# UPF0102 protein KDC26_01270: heavy and light chain mutations at the Glu46 site

Glu46 is the residue to find first on this target. It is an acidic loop residue beside a greasy strand patch (Leu26, Val27, Leu43), and in the starting design two heavy chain arginines, Arg31 and Arg100, both formed salt bridges with it. Around it the surface changes character quickly: Arg29 and Lys85 are basic, Asp13 and Asp87 acidic, and Leu20 and Tyr82 offer nonpolar area.

The target is UPF0102 protein KDC26_01270 from the Terrabacteria group, and the sequence shown may be one domain of it. The binder is an antibody Fv. Every structure and binding effect on this page was computed; nothing was measured.

Target sequence: MSDTRSVGKQAEDRAANYLLGLGYTLVTRRFKSSRGEIDLIALDGETLVFVEVKYRARGHERAAEAVGWTKQQRFHQAVKEYLAKADHPPMPSRYDLITLDEKSIRHEQDAFRPE

Starting Fv, heavy and light chains: VH: DVQLQESGPSLVKPSQTLSLTCSVTGDSVRRFPWSWIRKFPGNRLEYMGFVFFSGDTDYNPSLKSRISITRDTSKNQYYLDLNSVTTEDTATYYCANDVRFYWGQGTLVTVSA VL: DIVLTQSPATLSVTPGNSVSLSCRASQSVSEELHWYQQKSHESPRLLIKYASHLESGIPSRFSGSGSGTDFTLSINSVETEDFGMYFCQQYYDNLKTFGGGTKLEIK

Structure prediction before any mutation:
Amino acid sequence: MSDTRSVGKQAEDRAANYLLGLGYTLVTRRFKSSRGEIDLIALDGETLVFVEVKYRARGHERAAEAVGWTKQQRFHQAVKEYLAKADHPPMPSRYDLITLDEKSIRHEQDAFRPE
Amino acid sequence: DVQLQESGPSLVKPSQTLSLTCSVTGDSVRRFPWSWIRKFPGNRLEYMGFVFFSGDTDYNPSLKSRISITRDTSKNQYYLDLNSVTTEDTATYYCANDVRFYWGQGTLVTVSA
Amino acid sequence: DIVLTQSPATLSVTPGNSVSLSCRASQSVSEELHWYQQKSHESPRLLIKYASHLESGIPSRFSGSGSGTDFTLSINSVETEDFGMYFCQQYYDNLKTFGGGTKLEIK
Repeated sequence: MSDTRSVGKQAEDRAANYLLGLGYTLVTRRFKSSRGEIDLIALDGETLVFVEVKYRARGHERAAEAVGWTKQQRFHQAVKEYLAKADHPPMPSRYDLITLDEKSIRHEQDAFRPE
Repeated sequence: DVQLQESGPSLVKPSQTLSLTCSVTGDSVRRFPWSWIRKFPGNRLEYMGFVFFSGDTDYNPSLKSRISITRDTSKNQYYLDLNSVTTEDTATYYCANDVRFYWGQGTLVTVSA
Repeated sequence: DIVLTQSPATLSVTPGNSVSLSCRASQSVSEELHWYQQKSHESPRLLIKYASHLESGIPSRFSGSGSGTDFTLSINSVETEDFGMYFCQQYYDNLKTFGGGTKLEIK
């Protein structure tokens, strides 16, 4: 099966394996909120990492170009809702983007910090 | 170092609620998913479910109508309640941490009249 | 549910020989498969995480390989302390199911 769903699932698997190769541990996949979905949640040591995964058949993009402004706001809101169900975060956190094409992976750490 | 310790009754009568406590030291129940797993006679392991650090839970569908996993962050403990038990619920119960791979020592619970 | 099928159910081996234990998943679990050893009256002991990563403190005679649906735990030159139960567990799904186990026993 090579439809869009299969490609997206394979891209997330490749991203997860890439992070494992860096020594991250996986916490959960596809956390859903009323405003969006977080594709992966991982740990880089003691840092909680919220990861957006994007497959692009024609090479990689920078974070701003790969994720539209409206989607960045929805993603950020989903992260806030996730964290608000507990008390404030008990650990440092950051937001990463992983983009993939058929041959390569690009990992942008701290890609969505809107400051 | 992190330690997990199960506690609770070793004998429960059919139709009662099985209630166990996991006491955690060296880490916080607020940080990771924390799970319950049981081992039946005959060496079969069953993943029962977890409480996520957000407070959300996810349960094995075969147990969903009977299971509750809760926590008390002030005591750094989390709990298993399994309602309406039968002799088929006789097992060794473990608490565990899914991210750090910590396991408690396990506690045998026998369900018998 | 993701079903993990371990084979053989029982494996008899003379110490010093090498063995391989199989775990097969009903669907791809990528590399999110872990191996445990459990001896009588003990908690499971993590041996291999994420298919191939040897846990700290585990002897190097243990190794893991595989991806997707087919996974192998290998033990070079089995020692007497290696006898017991071996389980695989997948983390790909939130319902983190276990295999049925392989009993490693002395021949």

Residues are numbered sequentially along each chain as shown, not by an antibody scheme.

In the starting model, the heavy chain covered Val27, Leu43, Tyr82, Glu46 and Asp87. The light chain covered the helical side: Tyr50 on Leu20, Ser30 on Asn17, Glu32 on Leu26 and Arg29, and Tyr92 on Lys9, Asp13 and Arg29. Each candidate below was compared with the baseline, meaning the best design up to that point.

## Heavy Phe32Leu

This mutation was in CDR-H1, where heavy Phe32 packed against target Leu43. Leucine is also nonpolar, but smaller and without the ring.

Swapped into the baseline, Phe32Leu was predicted to improve binding, and it was carried forward. Leu32 kept Leu43 and also reached target Met91, while heavy Phe52 lost its contact with Thr28. A flexible aliphatic side chain probably suited the space between Leu43 and Met91.

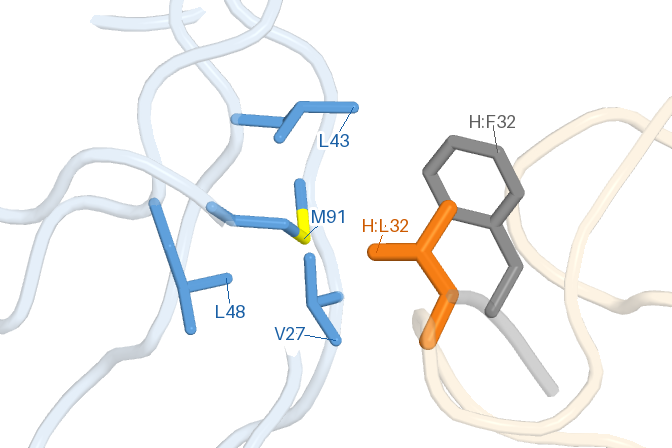
Close-up of heavy Phe32Leu with target Val27, Leu43, Leu48 and Met91; the old side chain is gray, the new one orange and the target blue. Only one of the repeated predictions is pictured each time, with dashes for its possible hydrogen bonds; the text goes by what most predictions agree on, which may be fewer bonds.

## Heavy Leu32Glu/Val99Arg, light Tyr92Asn

Three loops changed at once. Heavy Leu32 packed on target Leu43 and Met91, and heavy Val99 in CDR-H3 packed on Val27. Light Tyr92 in CDR-L3 hydrogen-bonded to Asp13 and packed on Asp13 and Arg29.

Predicted binding verdict for the triple mutant: much worse, so the baseline stayed. The model could not settle on a reliable placement, which leaves no new contacts to read. Two charged side chains had replaced nonpolar ones facing a nonpolar patch, a likely contributor, though the three effects cannot be separated.

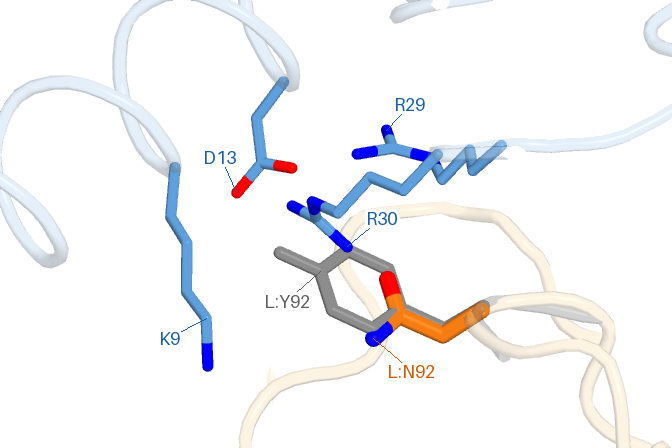
Close-up of light Tyr92Asn, laid onto the earlier design's pose, with target Lys9, Asp13, Arg29 and Arg30.

## Heavy Phe50Ile/Phe52Val/Asp56Gly

All three mutations fell in CDR-H2. Heavy Phe50 had no lasting target contact. Heavy Phe52 packed on target Val27, Phe31 and Ile41, and heavy Asp56 formed a salt bridge with Lys85.

All told, this candidate was predicted to bind far more weakly, and it was dropped. Its position on the target was uncertain. Glycine has no side chain to pair with Lys85, and valine offers less nonpolar surface than phenylalanine; either loss could have mattered.

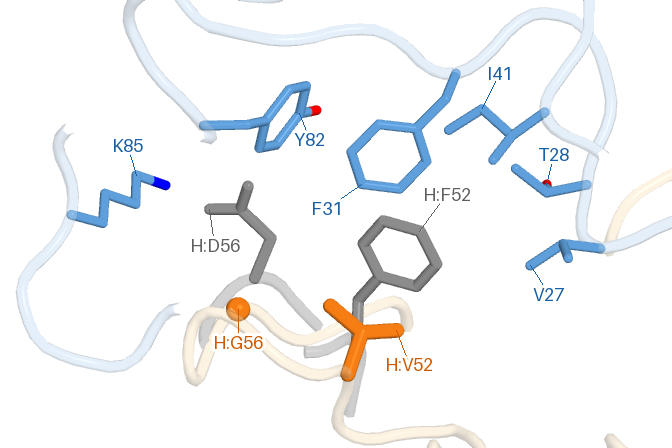
Close-up of heavy Phe52Val and Asp56Gly, laid onto the earlier design's pose, with target Val27, Thr28, Phe31, Ile41, Tyr82 and Lys85.

## Light Glu31Gly/Glu32Asp

These neighbors sit in CDR-L1. Light Glu31 packed on target Asn17. Light Glu32 packed on Leu26 and formed a salt bridge with Arg29.

Swapped into the baseline, the pair was predicted to strengthen binding, and it became the new baseline. Gly31 only grazed Asn17, and Asp32 gave up Leu26 but held the salt bridge with Arg29. The pair kept the acid that had a basic partner and removed the one that did not, which may be why it was favored.

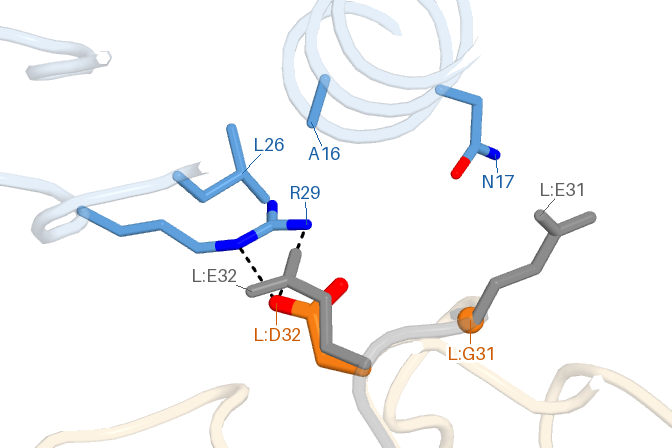
Close-up of light Glu32Asp and Glu31Gly with target Ala16, Asn17, Leu26 and Arg29.

## Heavy Leu32Phe

This candidate put phenylalanine back at heavy position 32, now with the altered light chain. Heavy Leu32 packed on target Leu43 and Met91.

Predicted binding verdict for Leu32Phe: worse, and the baseline was kept. Phe32 touched the same two target residues, but heavy Val99 lost its contact with Thr25. The bulkier ring may have disturbed its surroundings, though the contacts explain little of the drop.

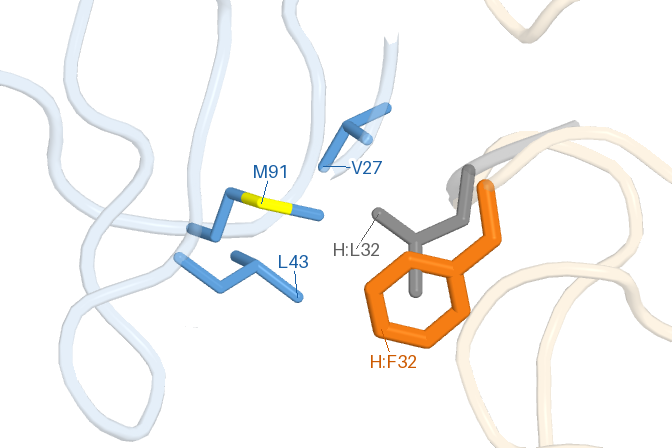
Close-up of heavy Leu32Phe with target Val27, Leu43 and Met91.

## Heavy Asp58Ser

Heavy Asp58 lies toward the end of CDR-H2 and had no lasting contact with the target. Serine is smaller and uncharged.

All told, the Asp58Ser candidate was predicted to bind about as well as the baseline, which stayed unchanged. Ser58 made no lasting contact either, so a neutral result fits a position away from the interface.

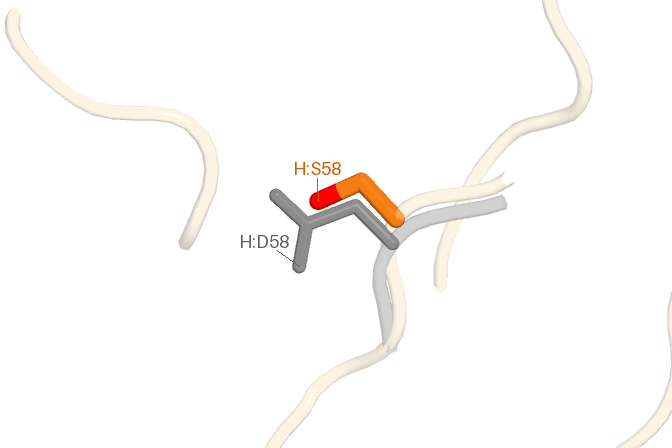
Close-up of heavy Asp58Ser, with no target residue close enough to be drawn.

## Heavy Phe52Trp/Arg100Lys, light Tyr50Trp

Heavy Phe52 packed on target Val27, Phe31, Ile41 and Tyr82. Heavy Arg100 in CDR-H3 held a salt bridge with Glu46. Light Tyr50 in CDR-L2 packed on Leu20 and Leu26.

Swapped into the baseline, this trio was predicted to impair binding severely, and it was not kept. No trustworthy pose emerged. Each replacement preserved the broad character of the original, aromatic or basic, so the extra bulk of two tryptophans is one possible cause among several.

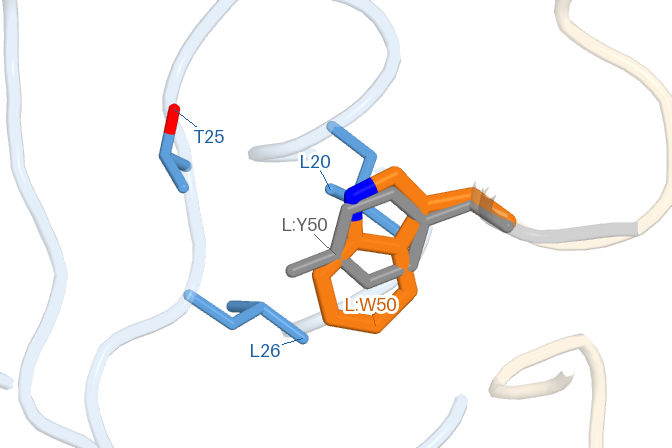
Close-up of light Tyr50Trp, laid onto the earlier design's pose, with target Leu20, Thr25 and Leu26.

## Heavy Arg100Val, light Tyr50Ile/Tyr92Trp

Two of the same positions changed again. Heavy Arg100 was paired with target Glu46, and light Tyr50 packed on Leu20 and Leu26. Light Tyr92 hydrogen-bonded to Asp13 and packed on Asp13 and Arg29.

Predicted binding verdict for this candidate: far worse, with the baseline retained. The modelled complex was again too uncertain to interpret. Valine has no charge to offer Glu46, which probably hurt, but the light chain mutations may have done as much.

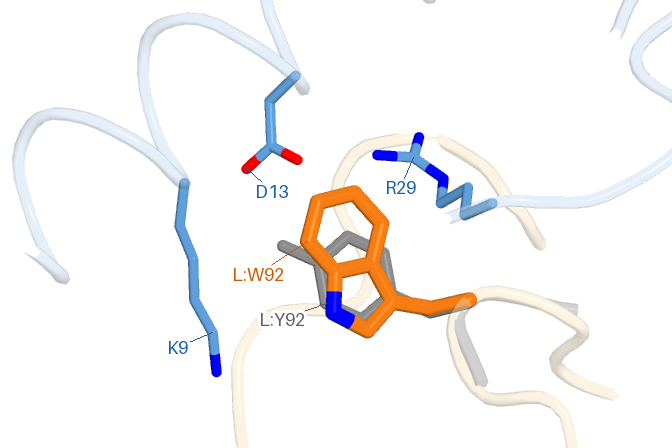
Close-up of light Tyr92Trp, laid onto the earlier design's pose, with target Lys9, Asp13 and Arg29.

## Light Gly31Ile/Leu95Asn

Light Gly31 only skimmed target Asn17, and light Leu95 in CDR-L3 had no lasting target contact.

All told, the double mutant was predicted to bind more weakly, and it was set aside. Ile31 packed on Asp13, Asn95 still touched nothing, and the whole binder shifted. Heavy Arg30, Arg31 and Phe53 gained Asp87, His88 and Lys85 respectively, while heavy Pro33 lost Val27 and heavy Phe52 lost Val27 and Ile41. The lost nonpolar packing may have outweighed the gains.

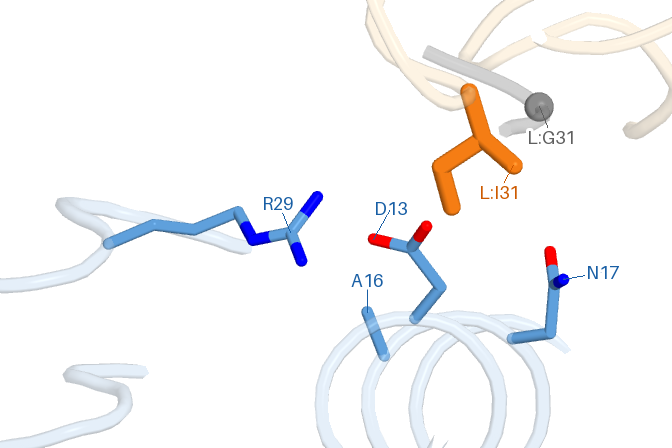
Close-up of light Gly31Ile with target Asp13, Ala16, Asn17 and Arg29.

## Heavy Arg30Ile/Pro33Thr/Arg100Gly

Heavy Arg30 in CDR-H1 lay lightly against target Asp87, His88 and Pro90. Heavy Pro33 packed on Val27, and heavy Arg100 was paired with Glu46.

Swapped into the baseline, the triple change was predicted to damage binding badly, and it went no further. The model gave no dependable pose. Two positive charges had been removed from a region containing Asp87 and Glu46, a plausible reason for the loss.

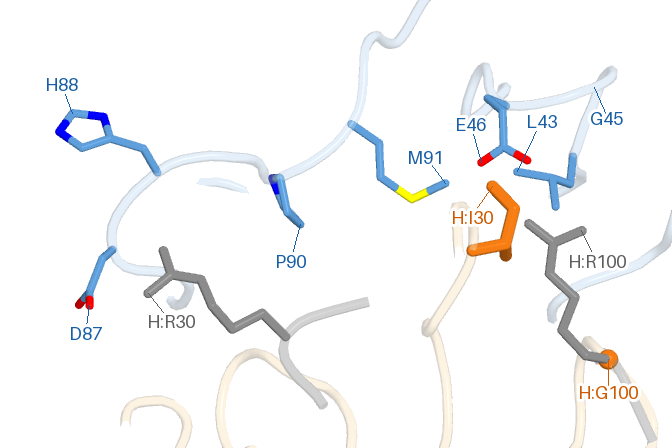
Close-up of heavy Arg30Ile and Arg100Gly, laid onto the earlier design's pose, with target Leu43, Gly45, Glu46, Asp87, His88, Pro90 and Met91.

## Heavy Phe52Asp/Asp58Ser, light Gly31Ile

Heavy Phe52 packed on target Val27, Phe31, Ile41 and Tyr82. Heavy Asp58 had no lasting contact, and light Gly31 barely met Asn17.

Predicted binding verdict for this combination: improved, and it became the baseline. Asp52 and Ser58 made no lasting contacts, while Ile31 packed on Asp13. The binder shifted: heavy Arg31 packed on His88, heavy Phe53 on Lys85, and framework Arg71 formed a salt bridge with Asp87. Heavy Pro33 lost Val27, heavy Phe53 lost Leu48 and heavy Val99 lost Thr25. The new charge pairing may have repaid the lost packing, but no single mutation can be credited.

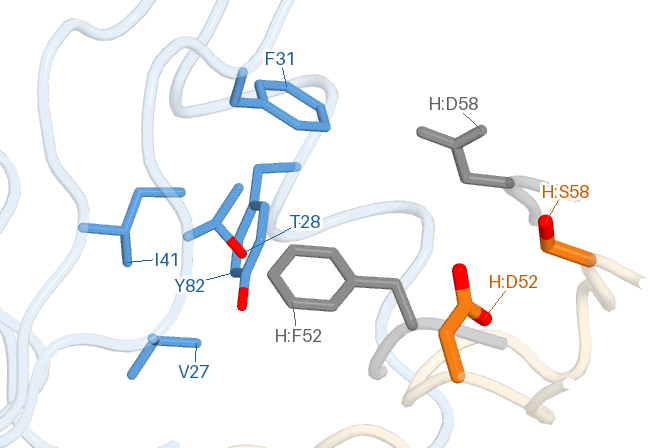
Close-up of heavy Phe52Asp and Asp58Ser with target Val27, Thr28, Phe31, Ile41 and Tyr82.

## Heavy Arg31Ala, light Ser30Asn

In the shifted pose, heavy Arg31 formed a salt bridge with target Glu46 and packed on His88. Light Ser30 in CDR-L1 hydrogen-bonded to Asp13.

All told, this candidate was predicted to bind far more weakly, so the baseline stood. Neither new residue could be placed with confidence. Alanine lacks both the charge for Glu46 and the length to cover His88, a likely part of the loss; the share due to Ser30Asn is unknown.

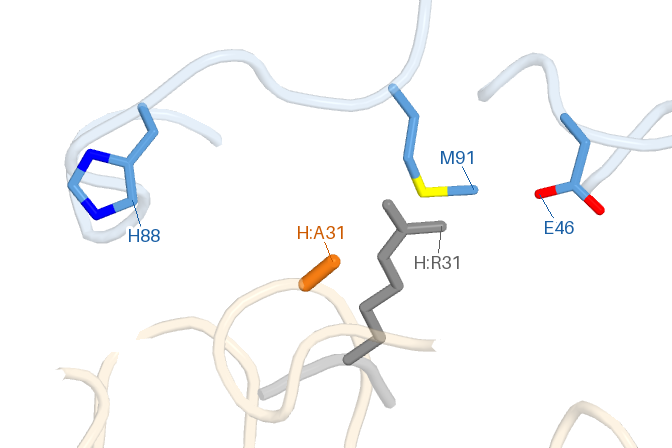
Close-up of heavy Arg31Ala with target Glu46, His88 and Met91.

## Heavy Ser54His

Heavy Ser54 in CDR-H2 packed on target Lys85. Histidine is larger and can also form hydrogen bonds.

Swapped into the baseline, Ser54His was predicted to weaken binding, and it was not adopted. His54 packed on Tyr82 and Lys85 and hydrogen-bonded to the backbone of Tyr82, and light Tyr92 gained a contact with target Arg30. Heavy Phe53, however, lost Lys85. The larger side chain may have crowded out its neighbor.

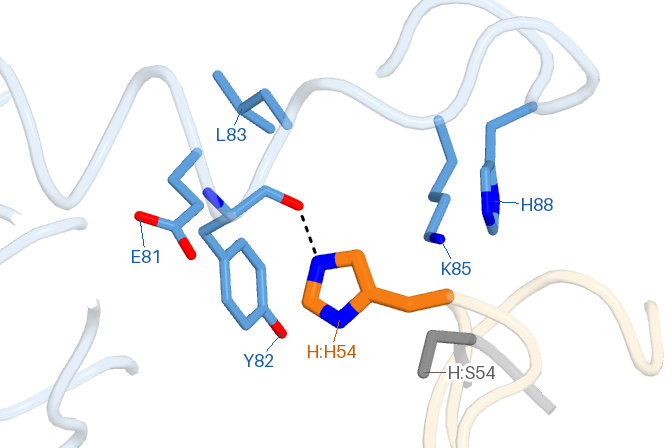
Close-up of heavy Ser54His with target Glu81, Tyr82, Leu83, Lys85 and His88.

## Heavy Arg30Gly/Phe53Met, light Asp32Trp

Heavy Arg30 packed on target Asp87 and His88, and heavy Phe53 on Tyr82, Lys85 and Ala86. Light Asp32 formed salt bridges with Arg29 and Arg30.

Predicted binding verdict for this trio: much worse, and the baseline remained. Gly30 scarcely met Asp87 and His88, Met53 lost Lys85, and Trp32 packed on Leu26 and Arg29 without a salt bridge. Heavy Thr73 gained a hydrogen bond to Asp87, and light Tyr92 packed on Arg29 and bonded to it through its own backbone. These gains did not make up the deficit, perhaps because charged partners had been lost on both chains.

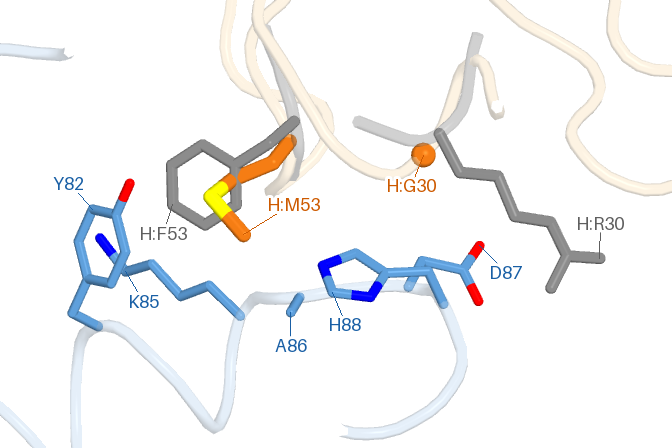
Close-up of heavy Phe53Met and Arg30Gly with target Tyr82, Lys85, Ala86, Asp87 and His88.

## Heavy Arg31Lys, light Ile31Pro/Tyr50Phe

Heavy Arg31 was paired with target Glu46 and packed on His88. Light Ile31 packed on Asp13, and light Tyr50 on Leu20 and Leu26.

All told, the triple mutant was predicted to bind far more weakly, and it was rejected. Its pose was unreliable. Lysine kept the positive charge and phenylalanine kept the ring, so gross chemistry does not explain the result, and the culprit cannot be singled out.

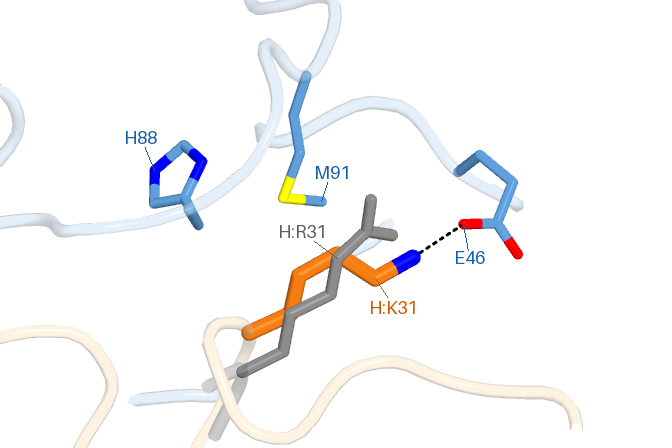
Close-up of heavy Arg31Lys with target Glu46, His88 and Met91.

## Heavy Leu32Phe, light Ala51Val/Tyr91Met

Heavy Leu32, which packed only on target Val27 in this baseline, was again changed to phenylalanine. Light Ala51 and Tyr91 had no lasting target contacts.

Swapped into the baseline, the trio was predicted to boost binding, and it was carried forward. Phe32 packed on both Val27 and Leu43, and light Ser30 gained a hydrogen bond to Arg29, while heavy Arg100 gave up its salt bridge with Glu46. The ring's larger nonpolar surface may have helped in this shifted pose, but the two light chain mutations were not tested apart from it.

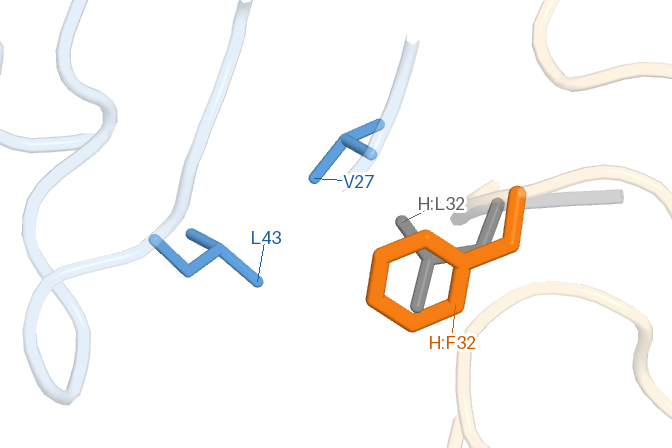
Close-up of heavy Leu32Phe with target Val27 and Leu43.

## The best design

This last candidate was the overall best, predicted to bind far better than the starting Fv. Relative to the start it carried heavy Phe52Asp/Asp58Ser and light Glu31Ile/Glu32Asp/Ala51Val/Tyr91Met; heavy position 32 had returned to phenylalanine.

Final Fv, heavy and light chains: VH: DVQLQESGPSLVKPSQTLSLTCSVTGDSVRRFPWSWIRKFPGNRLEYMGFVDFSGDTSYNPSLKSRISITRDTSKNQYYLDLNSVTTEDTATYYCANDVRFYWGQGTLVTVSA VL: DIVLTQSPATLSVTPGNSVSLSCRASQSVSIDLHWYQQKSHESPRLLIKYVSHLESGIPSRFSGSGSGTDFTLSINSVETEDFGMYFCQQMYDNLKTFGGGTKLEIK

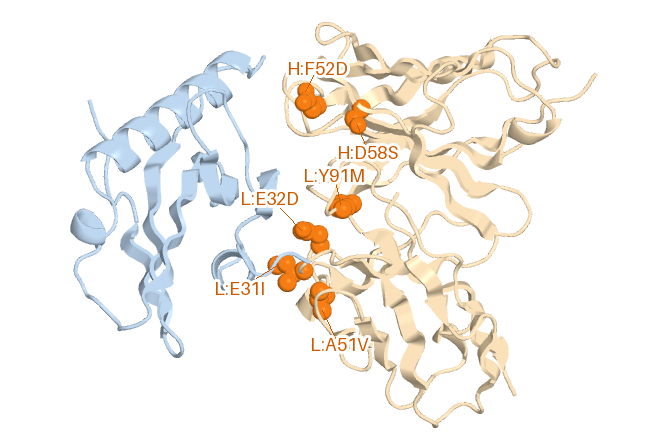
The whole final complex, with the target pale blue, the binder pale orange, and the side chains that differ from the start shown as orange spheres.

## What this target wants from a binder

The predictions favored a nonpolar heavy chain center with charged residues around it. Heavy position 32 needs a nonpolar side chain against Val27 and Leu43. Leucine or phenylalanine can serve, depending on the pose, while glutamate appeared only in a failed group. Heavy Val99 also covered Val27 in the final model.

Near Asp87, His88 and Glu46, the predictions favored keeping arginine at heavy 30, 31 and 100. Every group that replaced one of them fared far worse, even where lysine kept the charge, although other mutations were always present. The Glu46 salt bridge itself was not indispensable: the final model lacked it, with Arg100 hydrogen-bonding to Thr25 instead.

Around Lys85, heavy Asp56 supplied a matching charge and Phe53 a broad nonpolar face. Ser54 is best left small, since histidine there was predicted to be worse on its own. Heavy 52 is less clear: valine and tryptophan sat in failed groups, and aspartate in a successful one without touching the target.

On the light chain, an acid at position 32 suits Arg29, and the shorter aspartate sufficed. Tyr50 should probably stay over Leu20 and Leu26, as tryptophan, isoleucine and phenylalanine all appeared in much weaker groups. Position 31 did well without its original glutamate, but isoleucine gave mixed results depending on its companions.

The main things to avoid are charge in the Val27 and Leu43 patch, loss of the arginines facing the acidic loops, and extra bulk at heavy 54. Heavy 58, away from the interface, tolerated change with no predicted effect.